Designing a nanobody against acetolactate synthase

This site on acetolactate synthase from Rhodobacterales poses a mixed chemical problem. Acidic side chains lie among aromatic rings, an arginine and glycine-containing loops, so a binder must cover greasy surfaces while finding partners for the polar groups it shields from water. All structures and binding effects here are computed estimates, and none has been tested by experiment.

Target sequence: MAAAEDGSRVVGGSGEAVQVPSGQTVTLQDVVWNVPGPEGMTLRFRFVAPAIADGGGTDFEAASADMQHLCDSYAIPRLSEFGAGPATVVISLSAAPVEFGAAAPDIRQYFESYSVVDGRCEWEMF

Starting nanobody sequence: QVQLVESGGGLVQTGGSLRLSCAASGRTDRIYAMGWFRQAPGKEREFVSSIRRRDGSTFYANSVKGRFTISRDNAKNTVYLQMNSLKAEDTAVYYCAALAARSNSLSRAEFYDYWGQGTQVTVSS

Folding the sequences together gives this model.
């Protein structure tokens, strides 16, 4: 996979399915991260979840719980692969694959940002 | 989630001034930074200016330094772009954008998660 310009890296997912509390279908699209800097490392785990589309059956409340679970159970165990010190984890769900950085106004997306505290993900607020 | 609404665009003579506003609503406590990008016809979207919410740090494209000033009103969840000494080359649609995660780069459009609809700025000679 080609690295993103300005130090971001993208690693494509295998399309593996991941279990979530709502039961909706969720597959990993890719992981995007940048090299560490003054604000630390941010790892973005980007998932495809077709059911979040209008009429798809998964509302934001359910999707939010799924994103929390993905952070705690999927992202946390994999942080060591990136050599991270303190890190921000972003979980995103999109109704269809979206190229990183592309404008996709017709594709439903949800994002949640977390810090890692005592092995668990806590919402970040700024 | 977060909605962004730009206002303040319009037609102005070379040398004139305009002030753009971008009001954020929704889950605004999740906004790490806000910024302005612009896109002229036939060109790629380009960075103009950004401001980090936590500490008010500001960043500018070289082409606008000294002429444009970004500022914020956190109580209103609004950022402003004061554009002075406008030139024909500043003609573009200006987009407000918000970044919902920590980032070491505030000038790269690909890191911004939320975008406004854009407001047209036209600078006539």
């Amino acid at each position: 996979m080609a690295a993103a310009e300005d130090g971001s890296r993208v690693v494509g997912g295998s399309g593996e399915a991941v279990q979530v509390p709502s039961g909706q279908t969720v597959t990993l699209q890719d992981v995007v991260w940048n090299v560490p800097g003054p604000e630390g490392m941010t790892l973005r785990f980007r998932f495809v979840a077709p059911a979040i589309a209008d009429g798809g059956g998964t509302d934001f409340e359910a999707a939010s719980a799924d994103m929390q679970h993905l952070c705690d159970s999927y992202a946390i165990p994999r942080l060591s692969e990136f050599g991270a010190g303190p890190a921000t984890v972003v979980i995103s769900l999109s109704a269809a694959p979206v190229e990183f950085g592309a404008a996709a106004p017709d594709i439903r997306q949800y994002f949640e940002s977390y810090s890692v505290v005592d092995g668990r993900c806590e919402w970040e607020m700024f | 989630q977060v909605q962004l609404v730009e206002s303040g665009g319009g037609l102005v003579q070379t040398g004139g001034s305009l002030r753009l506003s971008c009001a954020a609503s929704g889950r605004t406590d999740r906004i790490y930074a806000m910024g302005w990008f612009r896109q002229a016809p036939g060109k790629e979207r380009e960075f103009v200016s950004s401001i980090r919410r936590r500490d008010g740090s500001t960043f500018y494209a070289n082409s606008v330094k000294g002429r444009f000033t970004i500022s914020r009103d956190n109580a209103k969840n609004t950022v402003y772009l004061q554009m002075n000494s406008l030139k024909a080359e500043d003609t573009a649609v200006y987009y407000c954008a918000a970044l919902a995660a920590r980032s070491n780069s505030l000038s790269r459009a690909e890191f911004y998660d939320y975008w406004g609809q854009g407001t047209q700025v036209t600078v006539s000679s």

Residues are numbered sequentially along each chain, with no antibody scheme. Every mutation is in the binder, whose binding loops are CDR1, CDR2 and CDR3. Each design is built on and compared with the baseline, the best design so far.

Design 1. Q: Would Arg27Val make the binder better? A: Probably not; it is predicted to be worse. In CDR1, Arg27 forms a salt bridge with target Glu112. Valine is short and uncharged, so losing that pairing is a likely cause, although the variant's position on the target is uncertain. The starting design remains the baseline.

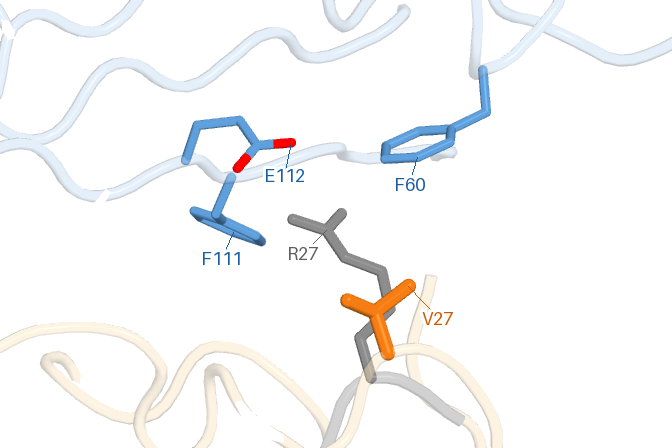
Arg27Val is shown with target Phe60, Phe111 and Glu112, with the old side chain gray, the new one orange and target residues blue. Dashes in these pictures mark polar contacts in a single prediction; the description keeps to bonds found in a majority of the models.

Design 2. Q: The Arg52Leu variant and the baseline bind about equally: true or false? A: False; predicted binding is far worse. Arg52 in CDR2 has no steady contact with the target, and the variant cannot be placed reliably, so the contacts do not explain the loss. Arg52 stays.

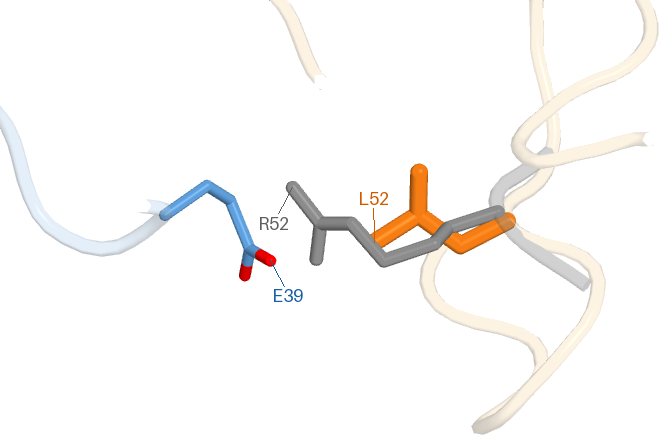
Arg52Leu is overlaid on the baseline pose with target Glu39.

Design 3. Q: Does the Asp29Phe + Arg102Tyr variant bind more tightly than the baseline? A: No; modelled binding is far weaker. Asp29 in CDR1 lies against target Met125 and shares a backbone hydrogen bond with target Phe126. Arg102 in CDR3 forms salt bridges with target Glu39 and Glu124, which neutral tyrosine cannot replace. No dependable binding geometry emerges, and this design cannot apportion the blame. Neither mutation is kept.

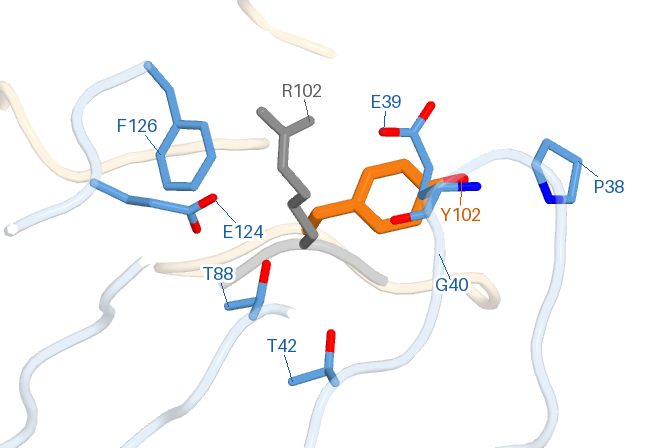
Arg102Tyr is overlaid on the baseline pose with target Glu39, Thr42, Glu124 and Phe126.

Design 4. Q: Is Tyr32Gly tolerated without loss of affinity? A: No, predicted affinity falls sharply. Tyr32 in CDR1 hydrogen-bonds to target Glu39 and rests against both that residue and target Phe126. Glycine removes the hydroxyl and the ring, which probably explains the loss and the lack of a convincing complex. Tyr32 is retained.

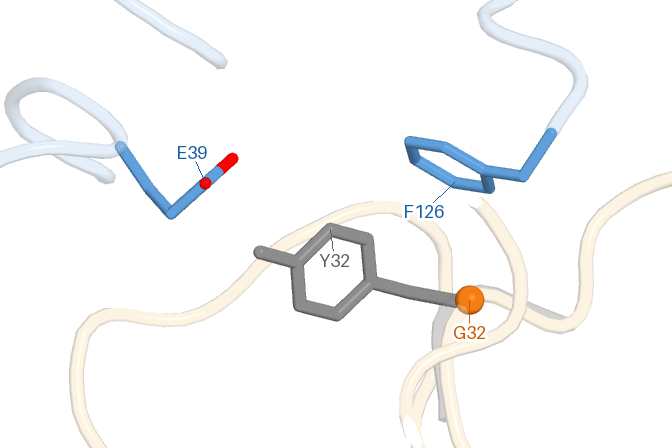
Tyr32Gly is overlaid on the baseline pose with target Glu39 and Phe126.

Design 5. Q: Does the Ser103Glu + Glu110Ser variant bind more tightly or more loosely than the baseline? A: More tightly, by prediction. In CDR3, Ser103 only grazes target Glu39, whereas Glu103 lies against target Thr42 and forms a salt bridge with target Arg44. Shortening Glu110 to serine keeps contact with target Phe100 but gives up target Gly101. Elsewhere, binder Asn104 gains a hydrogen bond to the backbone of target Val35, and binder Arg108 stops packing against target Glu5. The new charge pair is a plausible source of the gain, but neither mutation is tested alone. Both enter the baseline.

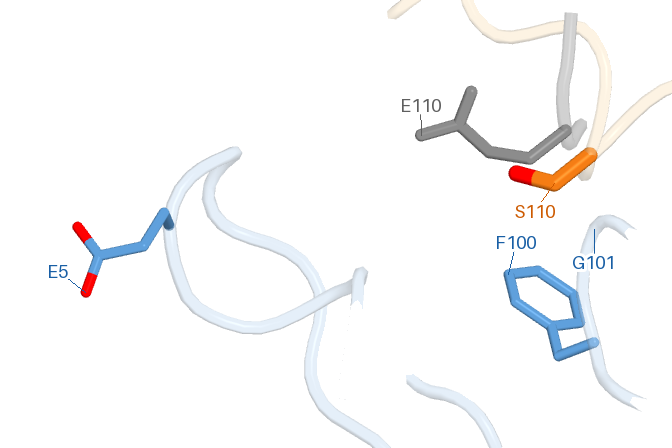
Glu110Ser is shown with target Glu5, Phe100 and Gly101.

Design 6. Q: Would you expect Arg102Tyr alone to help the binder engage the target? A: No, it is expected to hinder engagement greatly. Besides pairing with target Glu39 and Glu124, Arg102 leans on target Phe126 and uses its backbone to hydrogen-bond to target Thr42. The variant has no clear placement, suggesting that an aromatic ring cannot stand in for a long, positive side chain between these acids. The baseline stands.

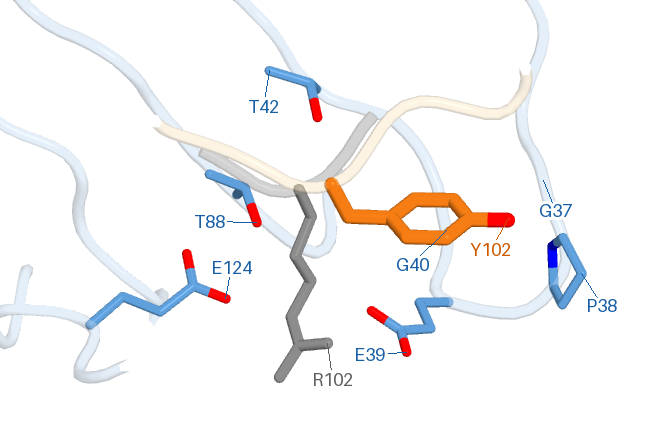
Arg102Tyr is shown with target Pro38, Glu39, Thr42 and Glu124.

Design 7. Q: Would Arg102Ser make the binder better? A: Probably not; it looks far worse in the prediction. Serine also forfeits the salt bridges to target Glu39 and Glu124, and the complex is again uncertain. Since both a small and a bulky replacement fare badly, lost charge and reach explain the results better than crowding does. Arg102 stays.

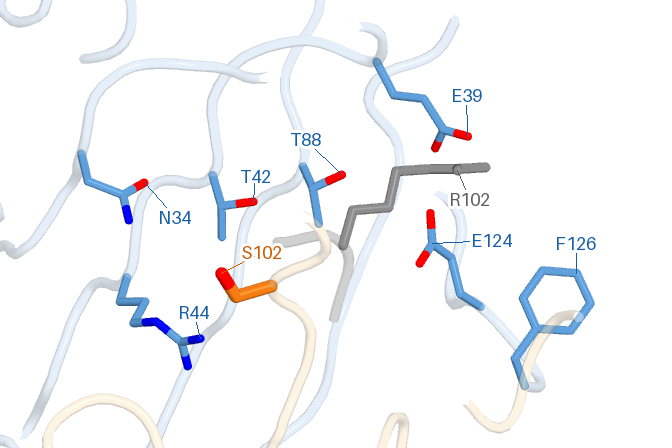
Arg102Ser is shown with target Glu39, Thr42, Glu124 and Phe126.

Design 8. Q: The Arg54Ser + Arg102Tyr variant and the baseline bind about equally: true or false? A: False; computed binding is much worse. Arg54 in CDR2 and Arg102 both pair with target Glu39, and with their charges removed no reliable arrangement is found. Arg102Tyr is very damaging alone, so the cost of Arg54Ser remains unknown. Both are discarded.

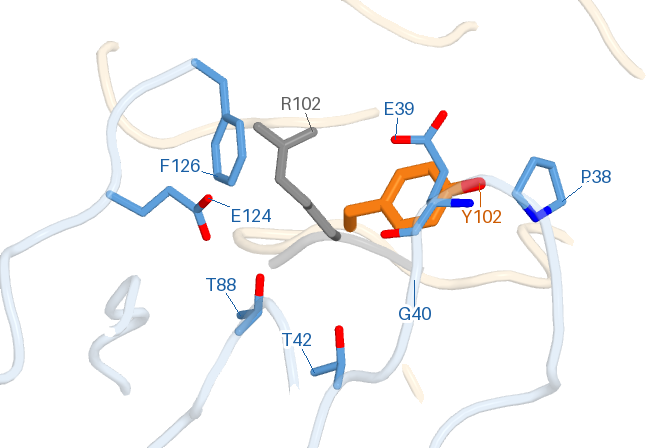
Arg102Tyr is overlaid on the baseline pose with target Glu39, Gly40, Glu124 and Phe126.

Design 9. Q: Does the Ala101Pro + Asn104Thr variant hold the target more tightly than the baseline? A: No; predicted binding is far weaker. In CDR3, Ala101 lightly brushes target Thr42, Arg44, Thr88, Val90, Ser113 and Phe126. Asn104 fits along a target loop, hydrogen-bonding to the backbone of its Val35, Glu39 and Gly40. Proline may distort CDR3, and threonine may not reach those backbone groups, but without a trustworthy structure or separate tests either could be responsible. Neither is kept.

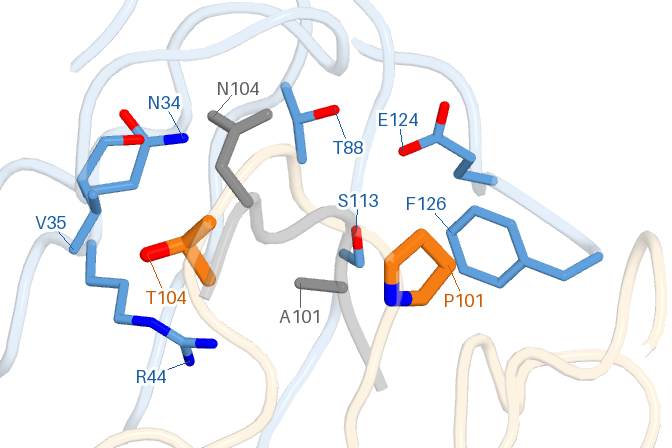
Ala101Pro + Asn104Thr is overlaid on the baseline pose with target Val35, Arg44, Ser113 and Phe126.

Design 10. Q: Is Arg53Trp + Ser110Asp tolerated without loss of affinity? A: No, a large loss is predicted. Arg53 in CDR2 just reaches target Phe126, while Ser110 sits against target Phe100. The variant's contacts are unresolved, and the old ones explain little. Both mutations make the binder more negative, which may suit an acidic site poorly, although the starting design does accommodate glutamate at position 110. The baseline is unchanged.

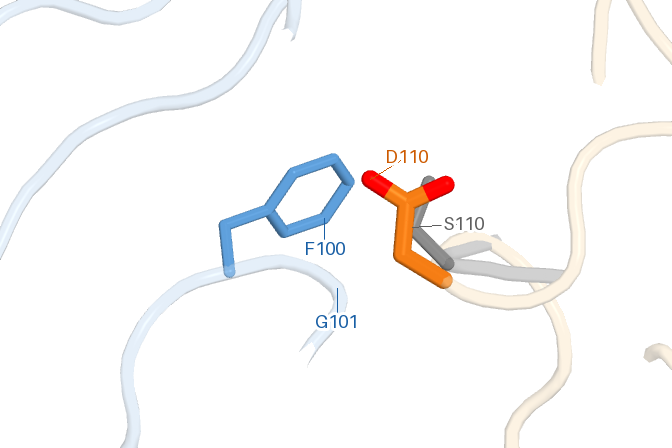
Ser110Asp is overlaid on the baseline pose with target Phe100 and Gly101.

Design 11. Q: Does Arg30Leu + Tyr32Glu tighten or loosen binding relative to the baseline? A: It is predicted to loosen it greatly. Arg30 in CDR1 forms a salt bridge with target Glu112 and lies against target Trp123 and Met125. Leucine cannot keep the bridge, while Glu32 would replace a hydrogen-bonding ring with a like charge beside target Glu39. Either could account for the poorly defined complex, and neither is carried forward.

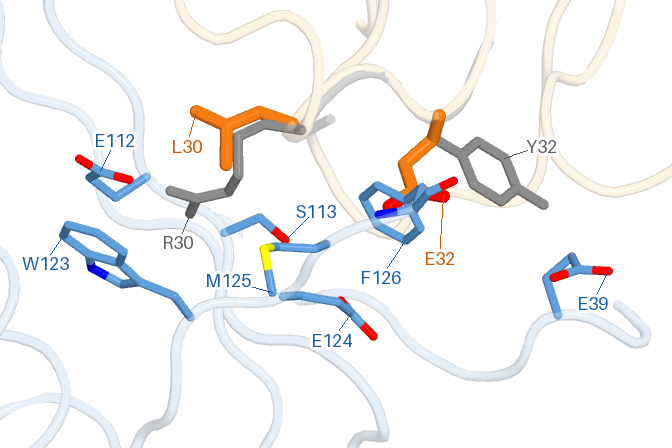
Arg30Leu + Tyr32Glu is overlaid on the baseline pose with target Glu39, Glu112, Trp123, Met125 and Phe126.

Design 12. Q: Would you expect Arg108His to help the binder engage the target? A: Yes, it is predicted to help. At this CDR3 position, histidine rests against target Asp6 as arginine does, and binder Phe111 now contacts that aspartate too. The more compact side chain may let the target's N-terminal loop settle closer, so a positive charge near an acid need not be the best choice. His108 joins the baseline.

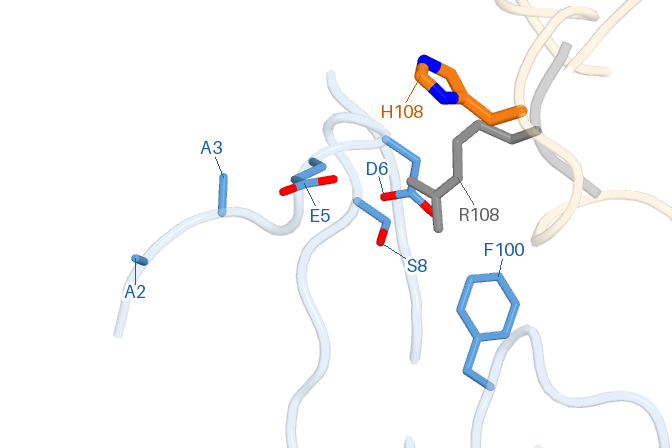
Arg108His is shown with target Glu5, Asp6, Ser8 and Phe100.

Design 13. Q: Would Arg53Trp + Arg102Tyr make the binder better? A: Probably not; the computed result is far worse. Arg53 has only a glancing contact with target Phe126, whereas Arg102 holds target Glu39 and Glu124. The variant finds no convincing fit. Losing those salt bridges is probably enough, so the design says little about tryptophan at position 53. Both mutations are dropped.

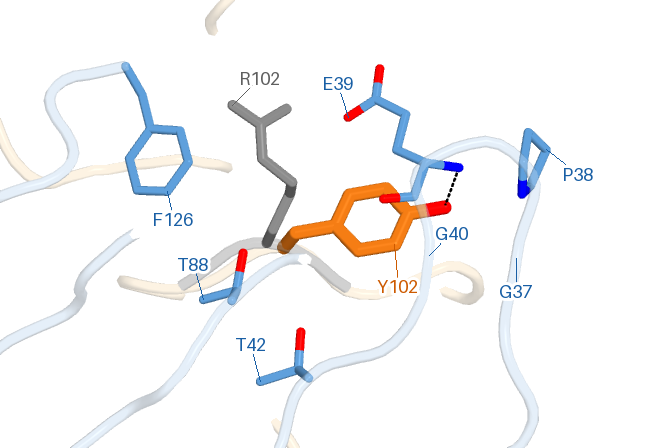
Arg102Tyr is shown with target Pro38, Glu39, Thr42 and Phe126.

Design 14. Q: The Ala100Val variant and the baseline bind about equally: true or false? A: False; the variant is predicted to bind better. Ala100 in CDR3 skims target Ser113 and Phe126. Valine keeps these light contacts and also brushes target Phe111. Its extra methyl groups may fill spare room beside the aromatic rings, though such faint contacts make this a tentative explanation. Val100 enters the baseline.

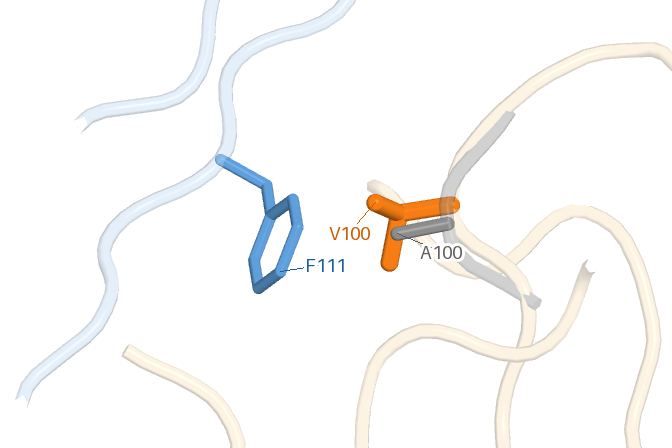
Ala100Val is shown with target Phe111.

Design 15. Q: With Val100 in place, does the Arg102Tyr variant bind more tightly than the baseline? A: No; modelled binding is far weaker. Tyrosine again removes the charge that pairs with target Glu39 and Glu124, leaving the binding mode uncertain. The gains elsewhere in CDR3 apparently cannot compensate, and Arg102 remains.

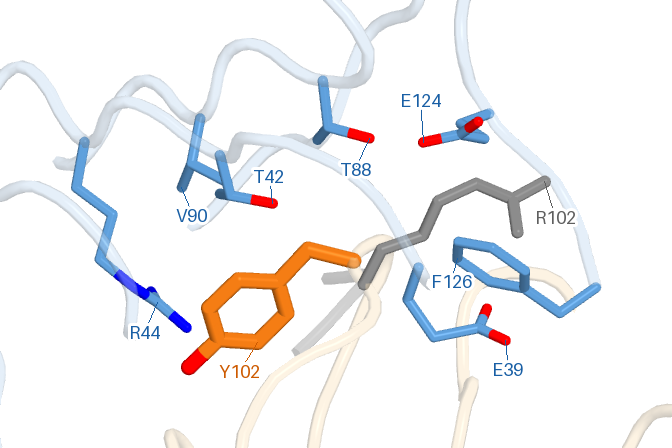
Arg102Tyr is overlaid on the baseline pose with target Glu39, Arg44, Glu124 and Phe126.

Design 16. Q: Is Arg52Tyr + Glu103Gln tolerated without loss of affinity? A: No, computed affinity drops steeply. Arg52 scarcely meets target Glu39, while Glu103 makes a salt bridge with target Arg44 that neutral glutamine cannot reproduce. The variant cannot be positioned reliably. The lost bridge may contribute, but the earlier Arg52Leu result makes position 52 a suspect too. Neither mutation is kept.

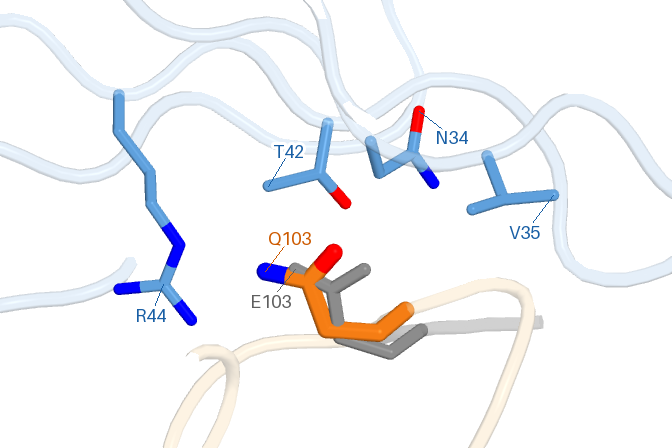
Glu103Gln is overlaid on the baseline pose with target Asn34, Val35, Thr42 and Arg44.

Design 17. Q: Does the Arg30Lys + Asp113Trp variant bind more tightly or more loosely than the baseline? A: Much more loosely, by prediction. Lys30 keeps the salt bridge to target Glu112 and the contact with target Trp123, loses target Met125, and adds hydrogen bonds to target Ser113 and the backbone of target Glu124. In CDR3, Trp113 still touches target Phe111 and adds target Ser92, but gives up aspartate's salt bridge to target Arg44. Binder Glu103 gains a hydrogen bond to target Asn34, while binder Phe111 loses its backbone hydrogen bond to target Arg44. Binder Arg27 and Asn104 also lose their packing against target Phe60 and Pro36, respectively. Disruption around target Arg44 plausibly outweighs the new contacts, though the mutations' effects cannot be separated. The baseline stands.

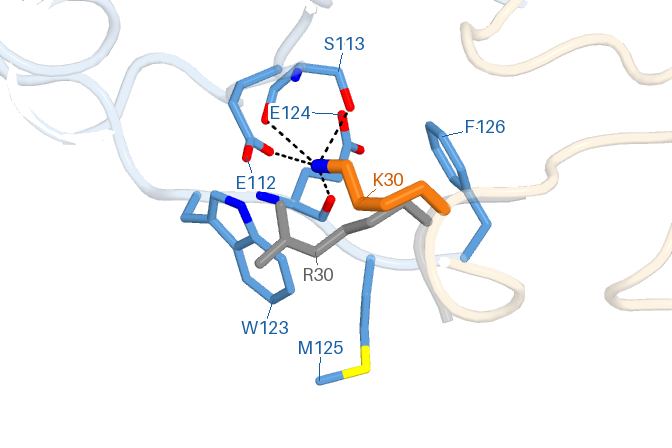
Arg30Lys is shown with target Glu112, Ser113, Trp123, Glu124 and Met125.

The best design overall is design 14, which carries Ala100Val + Ser103Glu + Arg108His + Glu110Ser, all in CDR3. It is predicted to bind far better than the starting nanobody, with moderate confidence in the modelled interface.

Final sequence: QVQLVESGGGLVQTGGSLRLSCAASGRTDRIYAMGWFRQAPGKEREFVSSIRRRDGSTFYANSVKGRFTISRDNAKNTVYLQMNSLKAEDTAVYYCAALVARENSLSHASFYDYWGQGTQVTVSS

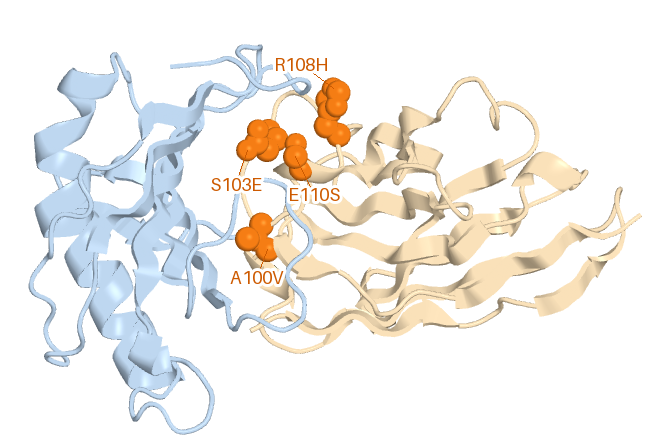
The whole final complex is shown with the target pale blue, the binder pale orange and the side chains that differ from the start as orange spheres.

The predictions favor a binder that matches this target's charges locally. The clearest case is binder Arg102, whose long, positive side chain spans target Glu39 and Glu124. Binder Arg27 and Arg30 pair with target Glu112, while the acidic binder residues Glu103 and Asp113 pair with target Arg44. Around these, the models favor binder Tyr32 for its ring and hydroxyl, Asn104 for hydrogen bonds to the target's loop backbone, a modest hydrophobic valine at 100, histidine at 108 and small residues at 101 and 110. The preferences at binder positions 30, 101, 103, 104, 110 and 113 rest on paired mutations and are less certain.

The predictions argue against replacing binder Arg27 or Arg102 with neutral residues, stripping the side chain from Tyr32, or removing the acids that face target Arg44. They also favor keeping binder Arg52, which is costly to replace with leucine even though it has almost no contact with the target.